Mutating a minibinder against a gammaproteobacterial DNA repair protein

The target was a protein from Gammaproteobacteria, possibly a single domain of it, annotated as implicated in DNA repair with RecA and MutS.

Target sequence: MLQVRAETLAVHSAVSEACVQEMSSGILALAGADIAIAVSGYAGPEGGEDGTPAGTVWFAWNFRGQTETKRMCFAGDCETVVAKAVRYALAALSEKLAHWQ

The site centred on a target strand running from D34 to Y42. Helices flanked it, presenting M23, I27 and A31 on one side and V82, V86, L90 and L97 on the other.

Starting binder, 67 residues: SRYRRLVRRNPEALRAVMARLPGGSLAFAVAIAPRDDGVEIIDEDGRRWFLRYDRRDRRLRLARSAR

Here is the predicted structure of the unmutated complex.
């Protein structure tokens, strides 16, 4: 299964732009696919040890090696944050696909 | 592109697949690949979800993976 490099986690944490970029590149290459989505965030109730708030979520959308990233902070309990993050990732995918070509 | 048409026309099928992924930990990745009559979604555990284009109502529908 795809793994984020230990150096990335040591330097940038799992909830970071670098991590989701690496996750998206890794699964794209493993699957031989055109499109990948990676998501990493703190659903709560606790955030990151570095002070990053609960509800913070990083996204990457990778289209044949070209990656766009985004950081969001969603309100709500753990279940709500997860639901909002999945909905956001898919809505953004649909919007980005409209302009991909 | 082919992907744009499929995703825009059938958001419900994609949402259903994404809901079955281990999103509760909020750490996941998926890949999306074309197939002859649909798309395949591959998760980081290697599970594969095939969405087949149904010509009768022009929708993608979740099909059982043949693996």
């Amino acid at each position: 299964m795809l793994q984020v490099r230990a150096e990335t986690l040591a330097v940038h944490s799992a909830v970071s732009e670098a991590c989701v970029q690496e996750m998206s590149s890794g699964i794209l290459a493993l699957a031989g696919a055109d499109i990948a989505i990676a998501v990493s965030g703190y659903a709560g109730p606790e955030g990151g040890e570095d002070g990053t708030p609960a509800g913070t979520v990083w996204f990457a959308w990778n289209f044949r090696g070209q990656t766009e990233t985004k950081r969001m902070c969603f309100a709500g309990d753990c279940e709500t944050v997860v639901a909002k993050a999945v909905r956001y990732a898919l809505a953004a995918l649909s919007e980005k696909l409209a302009h991909w070509q | 592109s082919r992907y744009r048409r499929l995703v825009r026309r059938n958001p419900e099928a994609l949402r259903a697949v994404m809901a079955r992924l281990p999103g509760g930990s909020l750490a996941f990745a998926v890949a999306i690949a074309p197939r002859d009559d649909g798309v395949e979604i591959i998760d980081e555990d290697g599970r594969r979800w095939f969405l087949r284009y149904d010509r009768r109502d022009r929708r993608l529908r979740l099909a059982r993976s043949a693996r």

The binder paired its first strand with the target strand through backbone hydrogen bonds from L26, F28, V30 and I32, while its first and second helices lay against the target surface from V86 to W100. All structures and binding effects described here were computed, not measured. Each variant was built on and compared with the best design so far, called the working design, and every mutation refers to a binder residue.

1. A31I+D45L was examined first, and predicted binding was greatly diminished. Binder A31 had packed against target I27, while D45, in a loop, had made no steady contact. The variant could not be placed reliably on the target. A branched isoleucine may have been too bulky for the alanine's space, though the paired mutation left that uncertain.

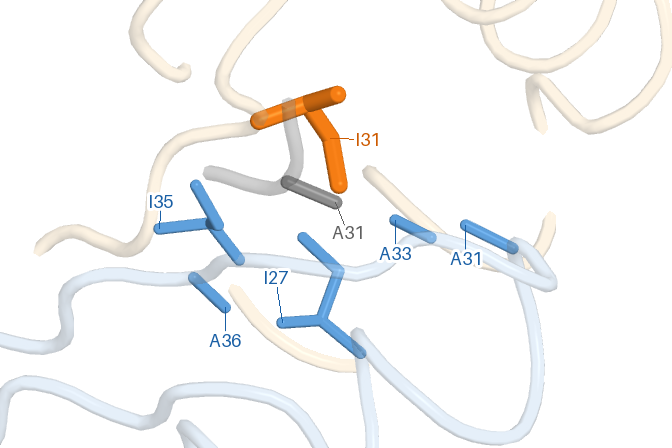
A31I is shown near target I27, A31 and I35, with the old side chain gray, the new one orange and target residues blue. These views use one predicted model apiece and draw its polar contacts as dashes; the text follows the consensus of the predictions, so the two can differ.

2. The computed binding call for V30I was essentially no change. Position 30, on the pairing strand, kept its backbone hydrogen bond to target I37, and the longer side chain now packed against that residue too. An added hydrophobic contact was not enough for a predicted gain, and the starting binder remained the working design.

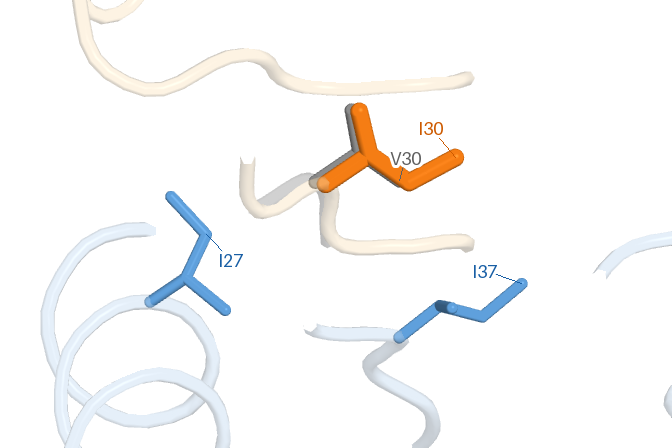
V30I is shown with target I27 and I37.

3. In silico, A31I+I32S lowered affinity sharply. Binder A31 had rested on target I27, and I32 had both packed against target I35 and hydrogen-bonded to its backbone. No dependable bound structure emerged. Added bulk at 31, or a small polar serine replacing a greasy side chain at 32, could each have unsettled this end of the strand.

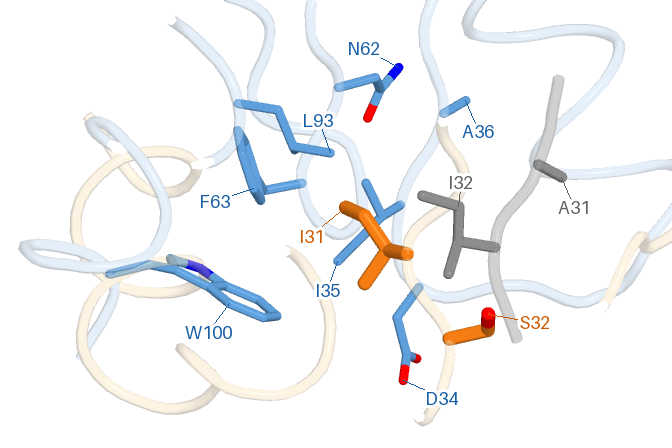
A31I+I32S is laid onto the earlier design's pose, near target D34, I35 and L93.

4. In the R4E+L14I variant, the binder's modelled hold was about the same. Position 4, in the first helix, still packed against target L97 and A98 despite the charge reversal, suggesting that the contact relied on the side chain's carbon stem. In the second helix, I14 packed against target L90, which leucine had only grazed. Neither mutation was kept.

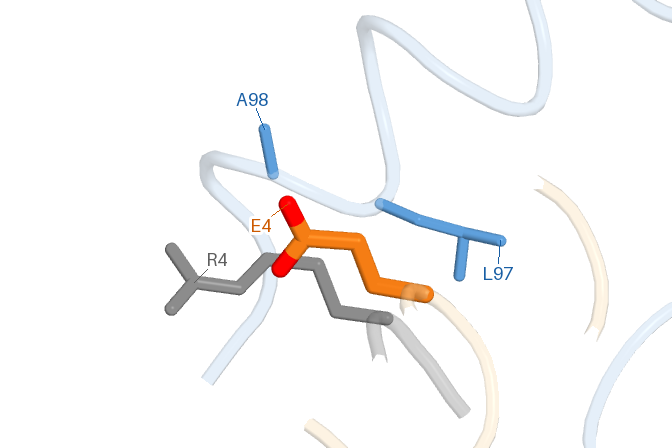
R4E is shown with target L97 and A98.

5. Against the working design, L26M+I32Y was predicted to give a poorer binder. Binder L26 had nestled among target V39, G41, A43, V57 and V82, and I32 had lain against target I35. With flexible methionine and bulky tyrosine in their places, the binding arrangement became uncertain. Both are largely nonpolar, so shape may have mattered as well as greasiness.

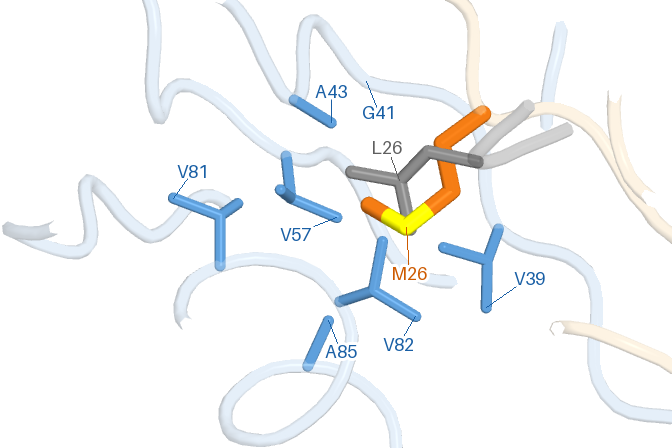
L26M is shown among target V39, G41, A43, V57 and V82.

6. When F28M+D43H was examined, predicted binding was largely unaffected. M28 kept the backbone hydrogen bond and packing with target V39 but gave up the phenylalanine's contact with target V86. Position 43, on the binder's second strand, only brushed target I27 before and after. An aromatic ring at 28 thus seemed dispensable, and the working design stayed as it was.

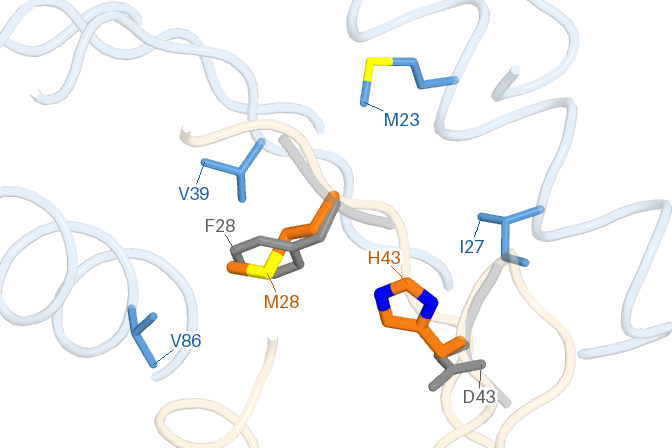
F28M+D43H is shown with target M23, I27, V39 and V86.

7. The computed call for R15M+I32D was a heavy loss. Binder R15, in the second helix, had packed against target L90, but the variant had no trustworthy placement. Aspartate at 32 would put a charge where isoleucine had met target I35, close to the acidic target D34. That was a plausible cause, although R15M could have contributed.

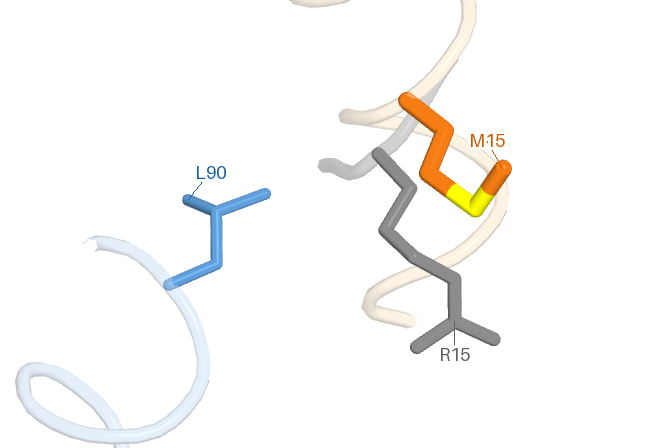
R15M is laid onto the earlier design's pose, beside target L90.

8. In silico, L14E+A27V did not appreciably alter affinity. E14 packed against target R87 and L90, where leucine had scarcely reached L90. On the pairing strand, V27 exchanged the alanine's glancing contacts with target V39 and S40 for packing against M1 and M23. Binder L6 also gained contacts with target S94 and L97, and binder V17 with target V86, while binder R4 lost target L97. The reshuffling brought no predicted advantage and was not kept.

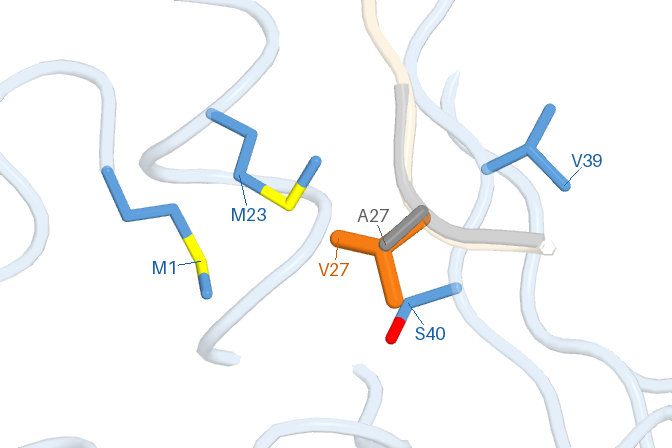
A27V is shown with target M1, M23, V39 and S40.

9. In the A31L+E44S variant, the binder's predicted hold was far weaker. Binder E44, in a loop, had only skimmed target L2 and I27, whereas binder A31 had packed against I27. No reliable complex was obtained. Every enlargement at 31 had now accompanied a large loss, which suggested a tight space, though none was tested alone.

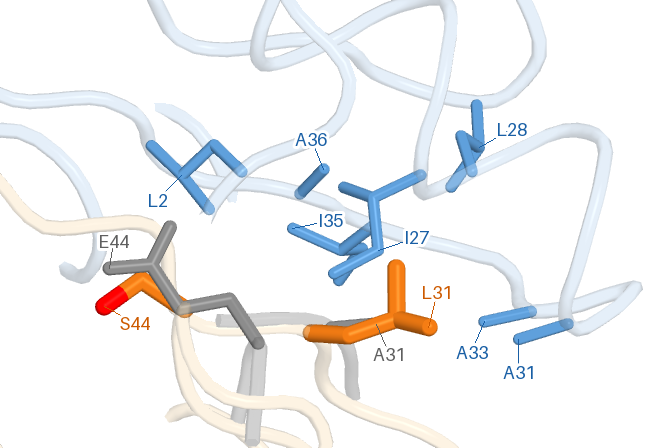
A31L+E44S is shown with target L2, I27, A31 and I35.

10. Against the working design, I32A was predicted to leave a poorer binder. This single mutation trimmed the side chain that had packed against target I35, and the binder's position became doubtful. Alanine can make the same backbone hydrogen bonds as isoleucine, so the loss probably reflected the missing hydrophobic bulk or the isoleucine's stronger preference for strands.

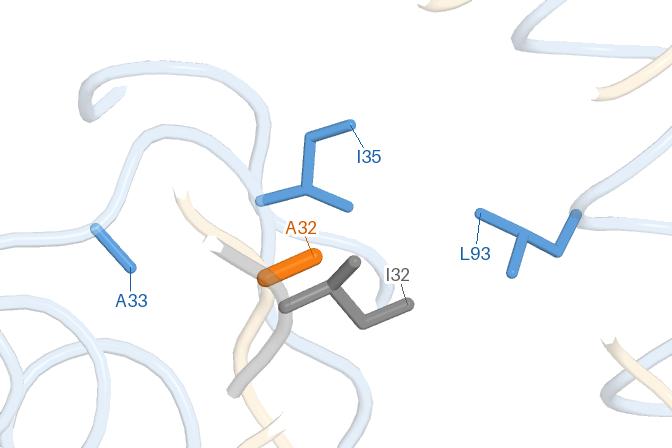
I32A is shown with target A33, I35 and L93.

11. L26V+A29R was examined next, and predicted binding was diminished. Valine shortened the side chain that had reached target V57 and V82, while arginine put a long, charged group where binder A29 had fitted against target M23, I27 and A38. The variant found no convincing placement. Underfilling one hydrophobic patch or crowding the other could have been responsible.

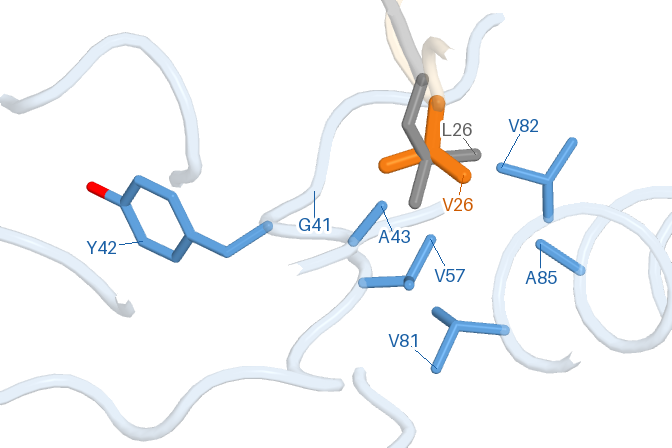
L26V is shown with target G41, A43, V57 and V82.

12. The computed call for V30T+A33L was a loss. Binder V30 had hydrogen-bonded to the backbone of target I37, and binder A33 had made only faint contact with target A33. The variant's bound structure was uncertain. Threonine resembles valine in shape but brings a hydroxyl into nonpolar surroundings, and leucine may have crowded the strand's end; their effects could not be separated.

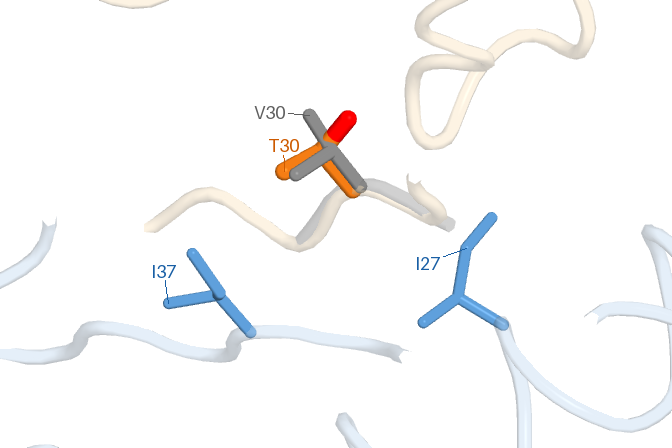
V30T is shown with target I27 and I37.

13. In silico, F28Y+D43R raised affinity. Y28 kept the backbone hydrogen bond and packing with target V39 but lost the contact with target V86. R43, like the aspartate before it, only brushed target I27, and binder P34 began packing against target D34. These modest shifts did not clearly explain the gain or assign it to either mutation. Both entered the working design.

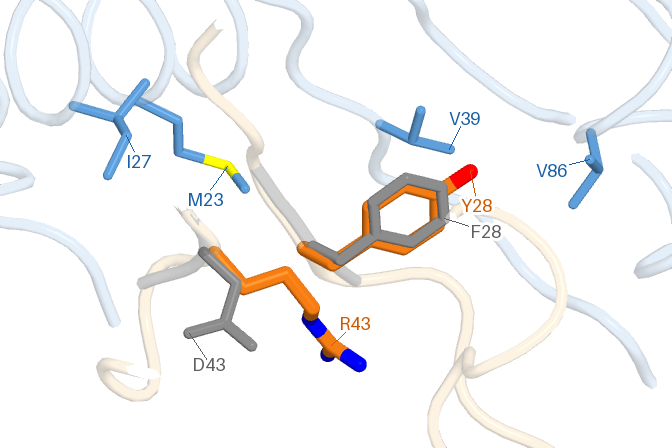
F28Y+D43R is shown with target M23, I27, V39 and V86.

14. In the A13L+V30L variant, the binder's modelled hold was much stronger. L30 retained the backbone hydrogen bond to target I37 and added packing against it. Position 13, in the second helix, had no steady target contact as either residue. Since V30I had added the same contact without benefit, contacts alone did not explain the result. Leucine's shape may have fitted better at 30, or L13 may have steadied the binder's fold. Both mutations were carried forward.

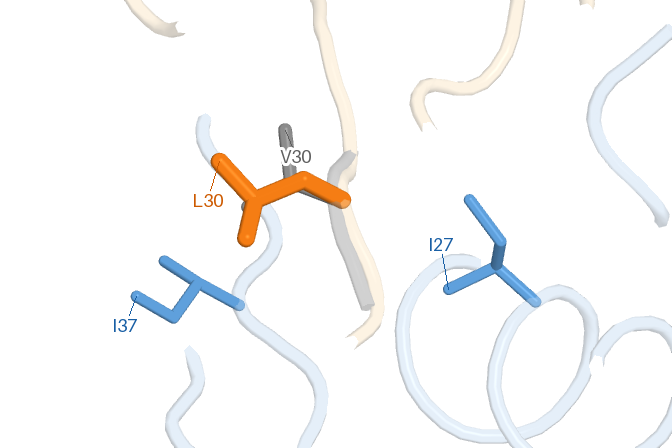
V30L is shown with target I27 and I37.

15. Against the working design, R4L+I32T was predicted to give a much poorer binder. L4 kept target L97 and A98 and added S94. T32, however, lost the isoleucine's backbone hydrogen bonds to target D34 and I35 and its packing on I35, retaining only a faint touch on D34. Binder L26, Y28 and A29 also lost packing against target G41, V39 and A38, respectively. The strand appeared to loosen along its length, pointing to I32T as the likelier cause.

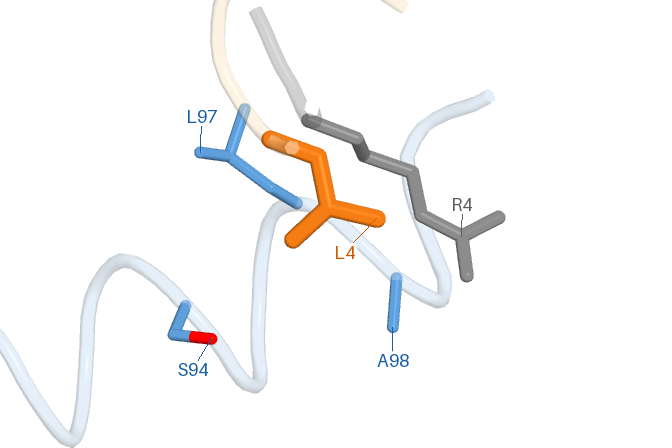
R4L is shown with target S94, L97 and A98.

16. S25R was examined alone, and predicted binding was enhanced. At the start of the pairing strand, serine had scarcely touched target G41. Arginine hydrogen-bonded to target S40 and packed against Y42. Its long stem and polar tip evidently suited a spot offering both an aromatic ring and a hydroxyl. The mutation joined the working design.

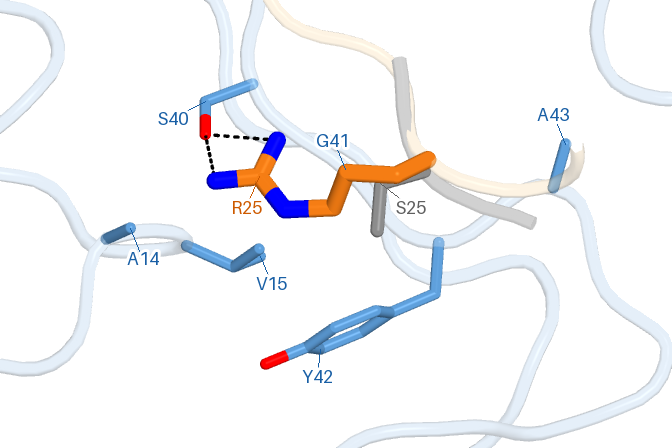
S25R is shown with target S40, G41 and Y42.

17. The computed call for R4K+R25A was a loss. K4 preserved the packing against target L97 and A98, but A25 gave up the arginine's contacts with target S40 and Y42. Neighbouring binder G24 also lost its backbone hydrogen bonds to target A43 and G44. Together with the S25R result, this suggested that arginine helped secure this end of the strand, and the working design kept it.

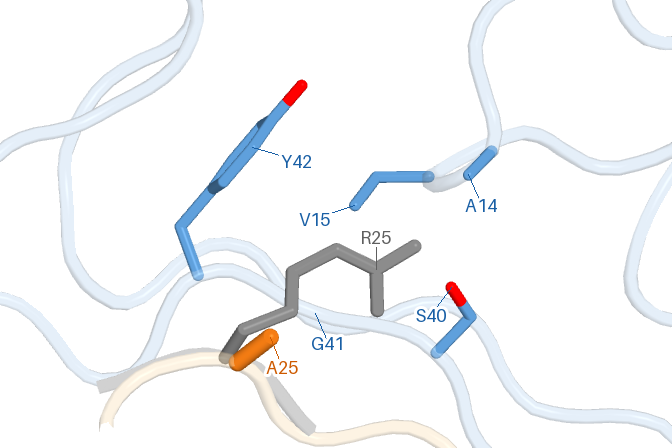
R25A is shown with target S40, G41 and Y42.

The best design overall was variant 16, which carried A13L+S25R+F28Y+V30L+D43R. It had a confidently modelled interface and was predicted to bind far better than the starting binder.

Final sequence: SRYRRLVRRNPELLRAVMARLPGGRLAYALAIAPRDDGVEIIREDGRRWFLRYDRRDRRLRLARSAR

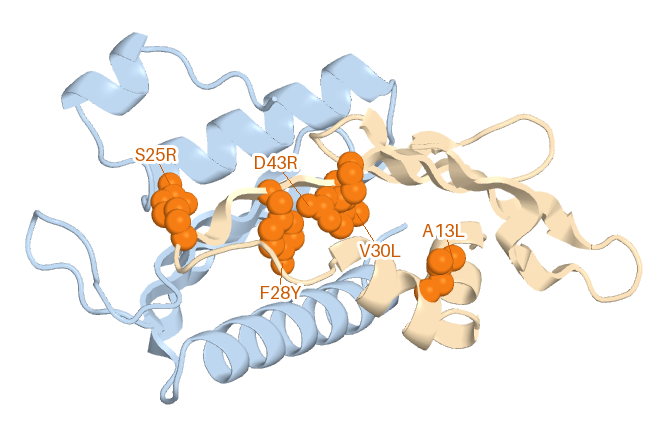
The final complex is shown with the target pale blue, the binder pale orange and the side chains that differ from the start as orange spheres.

For this target, the predictions favored a binder strand paired along target D34 to G41, with fitted side chains on both faces. Isoleucine at binder 32, against target I35, was the best-supported requirement: alanine alone lowered predicted binding, as did every pair containing serine, threonine, aspartate or tyrosine there. At the other end, arginine at 25 was favored for reaching target S40 and Y42. Between them, the best design had leucine at 26 against target G41 and V57, tyrosine at 28 against V39, leucine at 30 against I37, and small alanines at 29 and 31 against I27, although the evidence for these came from paired mutations.

The binder's helices covered the hydrophobic surface from target V86 to W100 with Y3, V7, L14 and M18, while binder R20 formed a salt bridge with target E79. Binder positions 4 and 14 appeared tolerant, and L13 and R43 came with predicted gains that their contacts did not explain. The predictions argued against replacing I32 or shortening R25 and, more tentatively, against enlarging 29, 31 or 33, changing L26, or making 30 polar.